# Side-chain replacements in an antibody Fv against a DUF2188 protein

The target is a DUF2188 domain-containing protein from Actinomycetes, and the sequence used here may be one domain of it. The site is a strongly charged surface formed by a helix and the neighboring strands and loops.

Target sequence: MKGDVETYHENGTWKNKVEGNSQASSTHDTKDEASAKGREMAAEHGVEHIIRKQDGTIGERNTYPRERDPRNIPG

Starting Fv: VH: QVQLVESGGGLIQPGGSLRLSCAASGFTFSDYFMSWVRQAPGKGLEWVSVILKSGRTKYADSVKGRFTISRDNSKNTLYLQMNSLRAEDTAVYYCARGLADDTTFAYWGQGTLVTVSS VL: QSALTQPPSASGSPGQSVTISCTGTSSDIGGGSDVSWYQQHPGKAPKLMIYENDDRESGVPDRFSGSKSGNTASLTVSGLQAEDEADYYCSSSGSSGNTIVFGGGTKLTVL

Backbone model:
Amino acid sequence: MKGDVETYHENGTWKNKVEGNSQASSTHDTKDEASAKGREMAAEHGVEHIIRKQDGTIGERNTYPRERDPRNIPG
Amino acid sequence: QVQLVESGGGLIQPGGSLRLSCAASGFTFSDYFMSWVRQAPGKGLEWVSVILKSGRTKYADSVKGRFTISRDNSKNTLYLQMNSLRAEDTAVYYCARGLADDTTFAYWGQGTLVTVSS
Amino acid sequence: QSALTQPPSASGSPGQSVTISCTGTSSDIGGGSDVSWYQQHPGKAPKLMIYENDDRESGVPDRFSGSKSGNTASLTVSGLQAEDEADYYCSSSGSSGNTIVFGGGTKLTVL
Repeated sequence: MKGDVETYHENGTWKNKVEGNSQASSTHDTKDEASAKGREMAAEHGVEHIIRKQDGTIGERNTYPRERDPRNIPG
Repeated sequence: QVQLVESGGGLIQPGGSLRLSCAASGFTFSDYFMSWVRQAPGKGLEWVSVILKSGRTKYADSVKGRFTISRDNSKNTLYLQMNSLRAEDTAVYYCARGLADDTTFAYWGQGTLVTVSS
Repeated sequence: QSALTQPPSASGSPGQSVTISCTGTSSDIGGGSDVSWYQQHPGKAPKLMIYENDDRESGVPDRFSGSKSGNTASLTVSGLQAEDEADYYCSSSGSSGNTIVFGGGTKLTVL
């Protein structure tokens, strides 16, 4: 969906991109760093966070705010 | 085949220092993140530190300021300099190789024991 | 201390299935941090079994599977065999991506 945040691997690095933009918003040495930043970006703007696996397939999709995400089961 | 062999463990008094080494073979050493993970006797795994391909380092809070991770790519060797050792640092120390672009620990050495005791 | 909670033990009979849970928070596992699973036999180094939540490492039998829902990741071992008796650890990153955290471990007993 346009405006969603995507965390993905490209050319040995991990990046975040806002869907609809042609360029990455941030670049990181590790997936963990990229995913943490991407989560922060998605939560700030109330959009989905799509986290891709190293092979490019979607590994996880999180909806923000968390109340909208049916996979979010509070303890 | 990938091999990681740790050495340098032993018995040391509290406040002492040790330097651990991990000799690597079977892969292009400079292409990989390298980590130390420790396990106290009868306890679980605890991540200690990682050095990235770029040379950036990260540390667990429990060791920050006392331990220094480093690597020598010309010798295919990872190091852990441990200063101001405490009884709580007693553990088997494992050298681990991450996957090329993440911190998942796919290969492990057999460990070297560090005992910190009076 | 570990931020990831695992049961200290689990058990099953040969041929049955067992599931080991790993519970974090909405800021780590529930916030998109990848989960890995490690098997450790006594006296041996850990062995990577599952990475990126549900991918099996090369050479791991397909009776081992990983999944994740909400703040909880799960390792399921089906068709239990005697050699599956081991300690199992999950791992994930902290909320900032600057640390790696292991669960406390689960001793799996095959009855």

All structures and outcomes here are computed predictions rather than laboratory measurements. Antibody residues are marked HC (heavy chain) or LC (light chain), and unmarked residues belong to the target. Numbering runs sequentially along each chain shown, without an antibody numbering scheme.

The target's helix presents Lys31, Asp32, Glu33, Ser35, Ala36 and Arg39. In the starting model, the HC meets Asp29, Thr30, Asp32 and Glu33, along with His9, Gly12 and Trp14. Acidic LC residues face Lys31 and Lys53, while LC Lys68 pairs with Glu60. Each design is built from, and compared with, the best one so far, called the parent.

## Design 1: HC 56 and LC 31

Changing HC arginine 56 to lysine and LC glycine 31 to aspartate is predicted to impair binding. In CDR-H2, HC Arg56 forms salt bridges with Asp29 and Glu33, whereas lysine only grazes Asp29. Lysine keeps the charge but lacks the broad guanidinium group that can span neighboring carboxylates. In CDR-L1, LC Asp31 rests against Arg39, and new backbone hydrogen bonds reach Gln54 and Glu60, apparently without making up the loss.

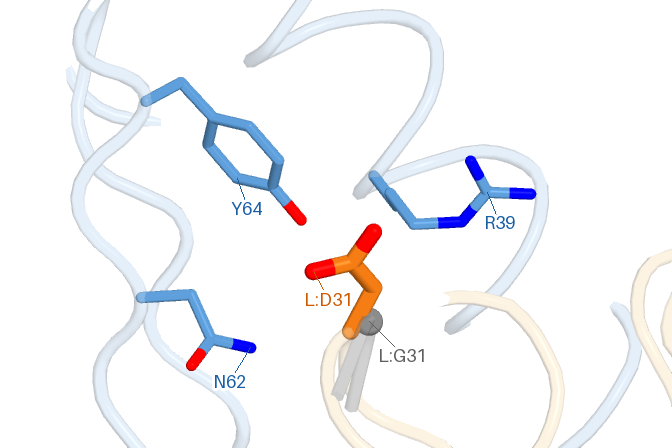
LC glycine 31 to aspartate near Arg39, Asn62 and Tyr64, with the old side chain in gray, the new one in orange and target residues in blue. Throughout, dashed lines are the polar contacts of just the one model drawn; a bond that most other predictions lack is treated as absent in the text.

## Design 2: LC 32 and LC 96

With LC glycine 32 to serine and LC serine 96 to glutamine, the design ranks far lower. LC Gly32 lies close to Ser35, Ile51, Glu60 and Asn62, and serine keeps these faint contacts while adding Arg39. In CDR-L3, LC 96 trades a slight touch on Ala36 for others on Glu33 and Gly75. Such small shifts do not explain so large a drop.

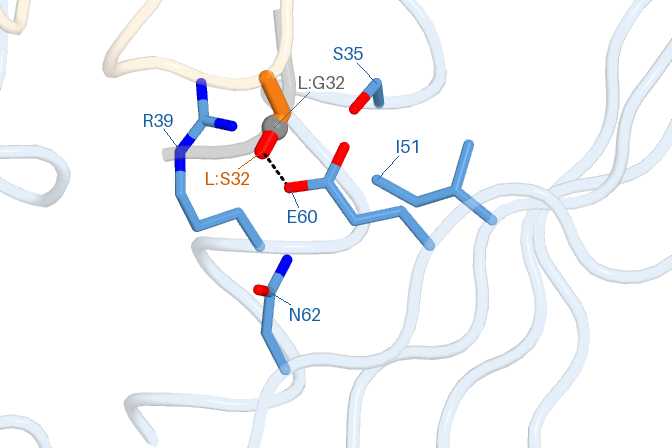
LC glycine 32 to serine, with Ser35, Arg39, Ile51, Glu60 and Asn62.

## Design 3: LC 31 and LC 32

Replacing LC glycine 31 with alanine and LC glycine 32 with lysine is predicted to destabilize the complex severely. Both glycines sit lightly against the target in the parent, but the new complex is too uncertain for its contacts to be read. The loop may need glycine's small size or backbone freedom.

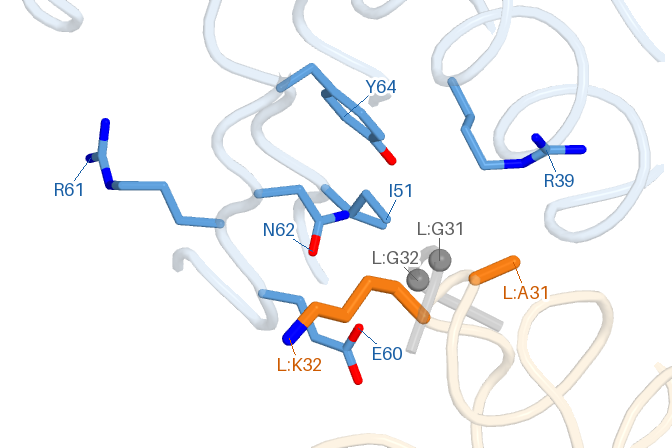
LC glycine 31 to alanine and LC glycine 32 to lysine, with Arg39, Ile51, Glu60, Asn62 and Tyr64.

## Design 4: LC 32 and LC 96

The pairing of LC glycine 32 to threonine with LC serine 96 to alanine comes out behind in the prediction. Threonine presses against Ser35, Arg39 and Ile51, more contact than glycine makes, while LC Ala96 loses the light touch on Ala36. Filling the space at LC 32 brings no net benefit in this combination.

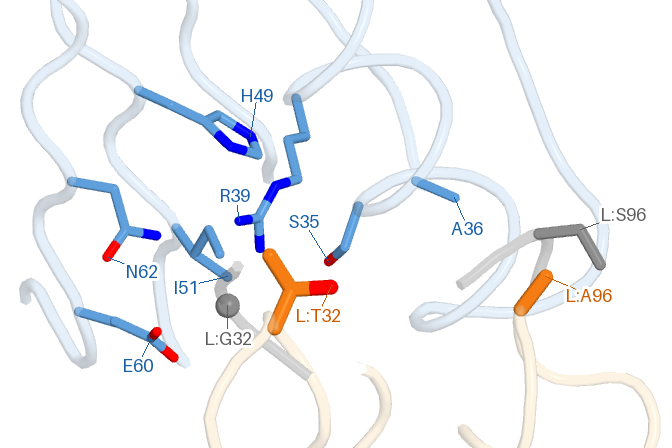
LC glycine 32 to threonine and LC serine 96 to alanine, with Ser35, Ala36, Arg39 and Ile51.

## Design 5: HC 52

A single replacement, HC leucine 52 to tyrosine, ranks lower. Both side chains lie against Asp29 and Thr30, so the ring finds no new partner. Elsewhere, HC Ala100 gains a backbone hydrogen bond to Gln54 and HC Thr103 loses its bond to Asp32, suggesting that the extra bulk shifts how the HC sits.

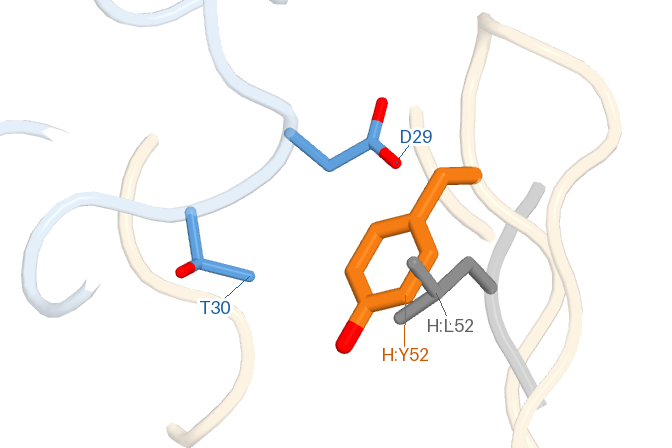
HC leucine 52 to tyrosine beside Asp29 and Thr30.

## Design 6: LC 97

Taking LC glycine 97 to tyrosine is predicted to impair binding sharply. This CDR-L3 glycine skims Asp32, Glu33 and Ala36 on the helix. With tyrosine, the complex has no reliable modelled arrangement, plausibly because a ring cannot fit so near the helix.

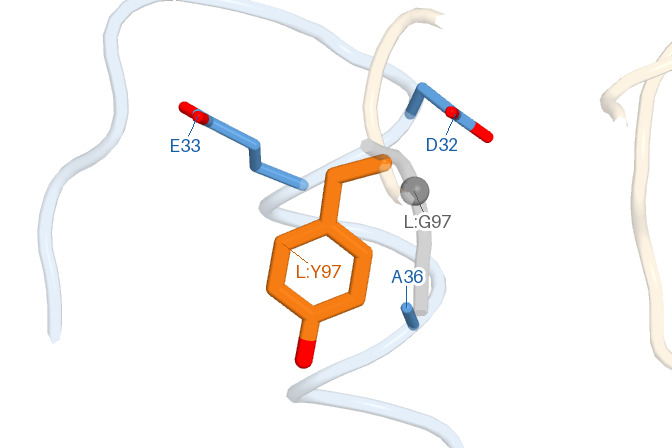
LC glycine 97 to tyrosine, with Asp32, Glu33 and Ala36.

## Design 7: LC 29 and LC 93

Together, LC isoleucine 29 to methionine and LC serine 93 to isoleucine are predicted to destabilize the complex. LC 29 loses its marginal contact with Glu60. LC Ile93 still touches Asp32, but it puts a hydrocarbon where serine offers the carboxylate a hydroxyl. That is a plausible cost, though either replacement could be responsible.

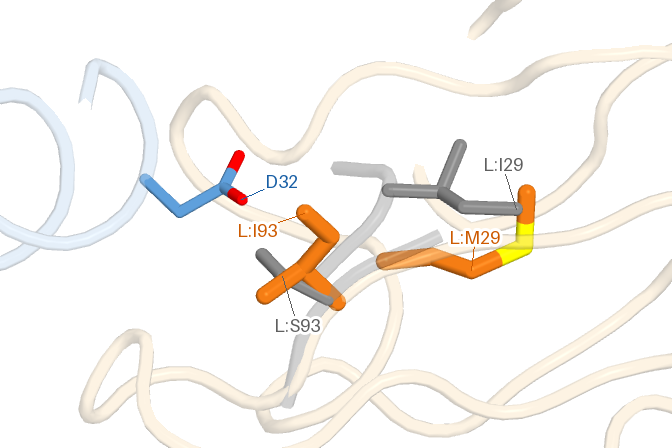
LC serine 93 to isoleucine and LC isoleucine 29 to methionine, with Asp32.

## Design 8: HC 103

Changing HC threonine 103 to leucine is predicted to improve binding. This CDR-H3 position gives up a hydrogen bond to Asp32 for light contact with Thr30 and Asp32, while HC Ser54 gains a hydrogen bond to Asp29. Leucine may let the HC settle better around Asp29 and Thr30, and the original bond is evidently dispensable. This design becomes the parent.

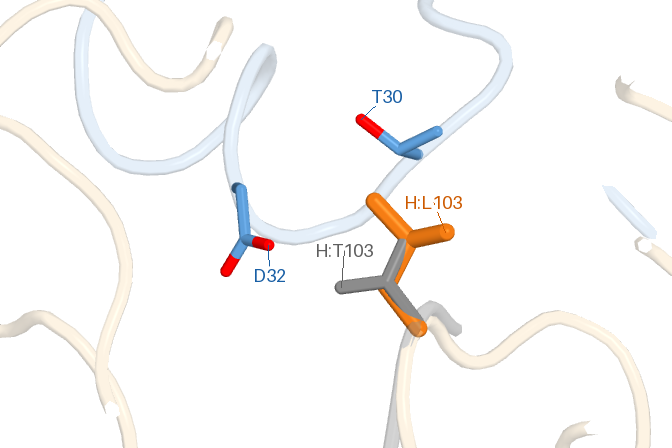
HC threonine 103 to leucine beside Thr30 and Asp32.

## Design 9: LC 55 and LC 95

With LC aspartate 55 to asparagine and LC serine 95 to asparagine, the design ranks about level with the parent. In CDR-L2, LC Asn55 stays against Lys53, swapping a salt bridge for a hydrogen bond, so a neutral partner seems tolerable there. LC 95 loses its backbone hydrogen bond to Arg39, LC Lys68 loosens against Glu60, and LC Asp34 approaches that glutamate's like charge. Neither replacement is kept.

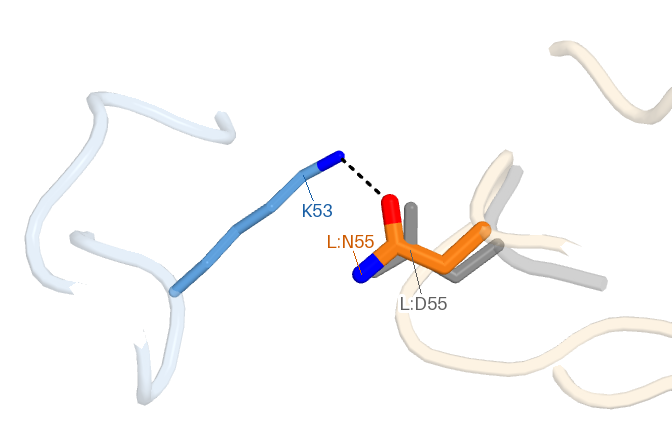
LC aspartate 55 to asparagine beside Lys53.

## Design 10: LC 27 and LC 33

The combination of LC serine 27 to glutamate and LC serine 33 to methionine comes out ahead in the prediction. LC Ser33 has no consistent target contact, but methionine lies along Asp32, Ser35 and Ala36, where its flexible, nonpolar chain can follow the helix surface. LC 27 goes from brushing Arg39 to hydrogen bonding with it through the backbone, so its new charge is not clearly the cause.

Backbone bonds also form from LC Ser26 to Arg39 and from LC Gly32 to Ser35. Those from LC Gly31 and LC Ser95 to Arg39 disappear, and HC Lys58 fits less closely against Glu33. Both replacements enter the parent.

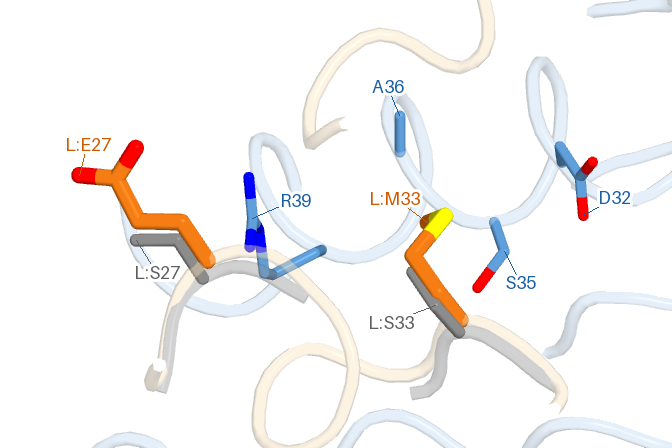
LC serine 33 to methionine and LC serine 27 to glutamate, with Asp32, Ser35, Ala36 and Arg39.

## Design 11: LC 52 and LC 93

Changing LC glutamate 52 to glutamine and LC serine 93 to aspartate is predicted to destabilize the complex greatly. LC Glu52 forms a salt bridge with Lys31 and a hydrogen bond to the Gln54 backbone, while glutamine retains only the contact with Lys53. LC Asp93 puts a negative charge beside Asp32, where serine makes a hydrogen bond. HC Ala100 also loses its bond to Gln54. Lost attraction and added repulsion probably both contribute.

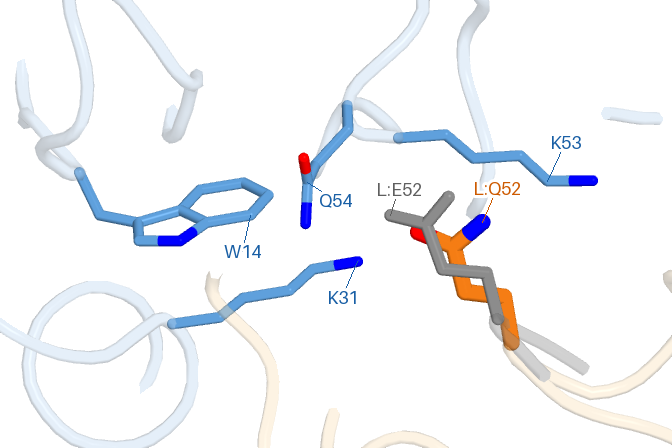
LC glutamate 52 to glutamine, with Trp14, Lys31, Lys53 and Gln54.

## Design 12: LC 33 and LC 96

A design with LC methionine 33 to serine and LC serine 96 to glycine ranks lower. The contacts of LC 33 with Asp32, Ser35 and Ala36 vanish, as does the backbone bond from LC Gly32 to Ser35. LC 96 remains marginal. This supports methionine as a contributor in design 10, although the second replacement prevents a clean test.

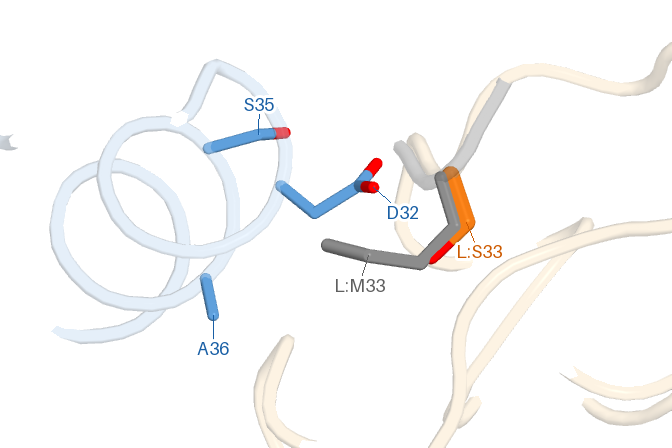
LC methionine 33 to serine, with Asp32, Ser35 and Ala36.

## Design 13: HC 58 and LC 32

Introducing HC lysine 58 to tryptophan with LC glycine 32 to tyrosine leaves the design far behind in the prediction. Tryptophan cannot reproduce the salt bridge to Glu33. LC Tyr32 covers Ser35, Ala36 and Arg39, but its backbone bond to Ser35 is gone, and LC Met33 loses Ser35 and Ala36. The ring appears to displace its neighbor, and a new backbone bond from LC Gly31 to Asn62 does not compensate.

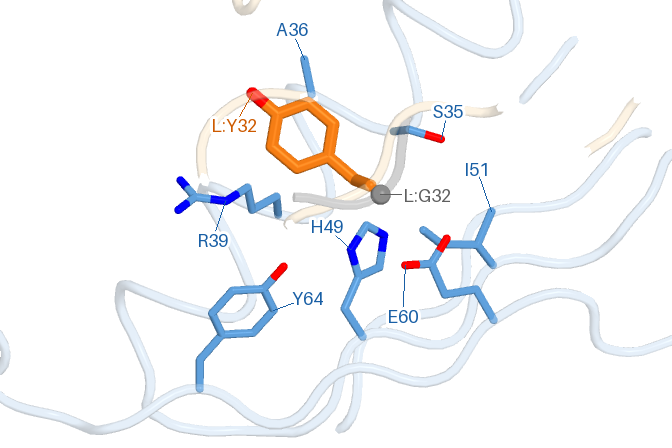
LC glycine 32 to tyrosine, with Ser35, Ala36, Arg39 and Ile51.

## Design 14: HC 100 and LC 95

Replacing HC alanine 100 with proline and LC serine 95 with glycine is predicted to stabilize the complex. HC 100 keeps its backbone hydrogen bond to Gln54, and LC 95 gains only a faint contact with Ala36, so contacts explain little. Proline may hold CDR-H3 in a suitable shape, or glycine may relax CDR-L3. Both are carried into the parent.

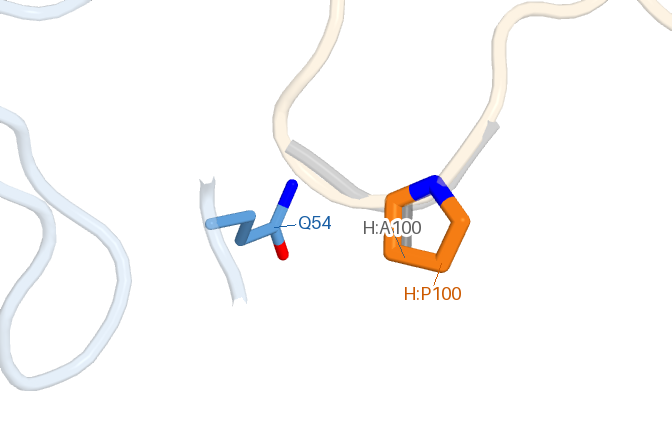
HC alanine 100 to proline beside Gln54.

## Design 15: LC 31 and LC 32

With LC glycine 31 to threonine and LC glycine 32 to tryptophan, the design ranks much lower. Tryptophan preserves the backbone bond to Ser35 and leans on Ser35 and Arg39, while LC Thr31 merely brushes Glu60 and Asn62. However, LC Met33 loses Ser35 and LC Lys68 loosens against Glu60. Added bulk again seems to cost neighboring contacts.

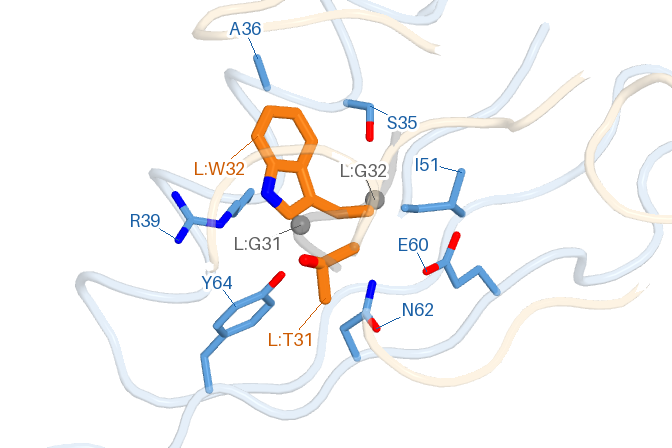
LC glycine 32 to tryptophan and LC glycine 31 to threonine, with Ser35, Arg39, Glu60 and Asn62.

## Design 16: HC 100 and LC 97

Changing HC proline 100 to glutamine and LC glycine 97 to asparagine is predicted to impair binding. The backbone bond to Gln54 survives, but LC 97 loses its light contact with the helix. LC Ser93 no longer hydrogen bonds to Asp32 and LC Lys68 slackens against Glu60, though LC Ser26 gains a bond to Arg39. The cost could lie in a more flexible CDR-H3, a disturbed CDR-L3, or both.

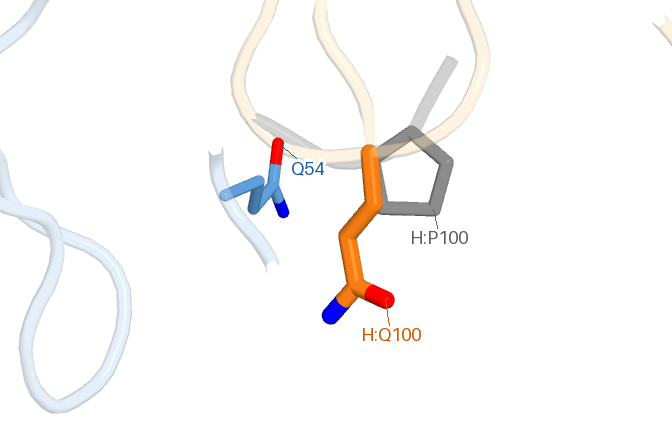
HC proline 100 to glutamine beside Gln54.

## Design 17: LC 32

On its own, LC glycine 32 to arginine is predicted to destabilize the complex markedly. The backbone bond to Ser35 gives way to a glancing contact with Asp32, without a salt bridge, and LC Met33 comes away from Asp32, Ser35 and Ala36. This isolates the position as sensitive. Since designs carrying even serine or threonine there also fall behind, the loop probably needs glycine itself.

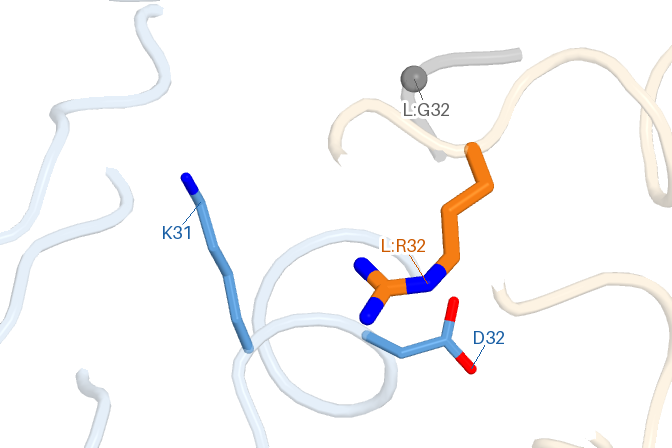
LC glycine 32 to arginine, with Lys31 and Asp32, and the parent antibody overlaid on the new pose.

## Design 18: HC 58 and LC 31

The pair HC lysine 58 to leucine and LC glycine 31 to leucine comes out behind in the prediction. LC Leu31 nestles against Arg39 and Tyr64 with a backbone bond to Arg39, but HC 58 loses its salt bridge to Glu33. New backbone bonds reach Glu60 and Asp32, while LC Lys68 loosens against Glu60 and the like-charge neighbor of LC Asp34 switches from Glu60 to Asp32. The missing salt bridge is a likely cost, though it is not isolated.

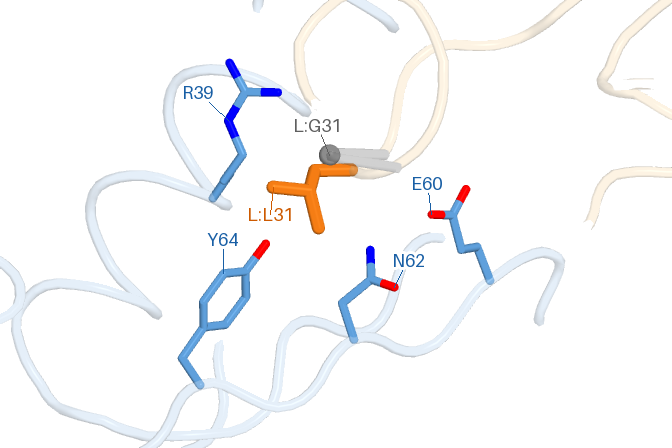
LC glycine 31 to leucine, with Arg39, Glu60, Asn62 and Tyr64.

## The final design

Design 14 is the best overall, ranking far higher than the starting Fv with a confidently predicted interface. It carries HC Pro100, HC Leu103, LC Glu27, LC Met33 and LC Gly95.

Final Fv: VH: QVQLVESGGGLIQPGGSLRLSCAASGFTFSDYFMSWVRQAPGKGLEWVSVILKSGRTKYADSVKGRFTISRDNSKNTLYLQMNSLRAEDTAVYYCARGLPDDLTFAYWGQGTLVTVSS VL: QSALTQPPSASGSPGQSVTISCTGTSEDIGGGMDVSWYQQHPGKAPKLMIYENDDRESGVPDRFSGSKSGNTASLTVSGLQAEDEADYYCSSSGGSGNTIVFGGGTKLTVL

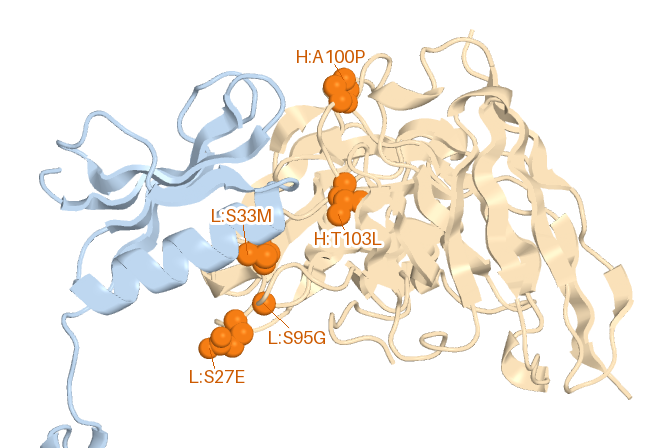
The whole final complex, with the target in pale blue, the antibody in pale orange and side chains that differ from the start as orange spheres.

## What this target wants from a binder

The predictions favor complementary charges across the site. HC Arg56 and HC Lys58 serve the acidic patch of Asp29 and Glu33, and LC Lys68 pairs with Glu60. LC Asp34 and LC Glu52 meet Lys31, while LC Asp54 and LC Asp55 meet Lys53, with asparagine apparently tolerated at LC 55. Hydrogen bonds from HC Ser54 to Asp29 and LC Ser93 to Asp32 add to this, as do those from HC Asp101 to His9 and Trp14, although HC 54 and HC 101 are untested.

Nonpolar side chains are favored in particular places: HC Leu52 and HC Leu103 join HC Phe33 around Thr30, and LC Met33 follows the helix. HC Pro100 and LC Gly95 are favored as a pair, possibly for loop shape, while the separate value of LC Glu27 is unclear.

The predictions argue against removing the charge at HC 58 or LC 52, placing an acid at LC 93, or enlarging HC 52 to tyrosine, though only the last is tested alone. Above all, they favor keeping glycine at LC 32 and LC 97, and more tentatively at LC 31, where the loops run close to the target and added side chains seem to disturb more than they contribute.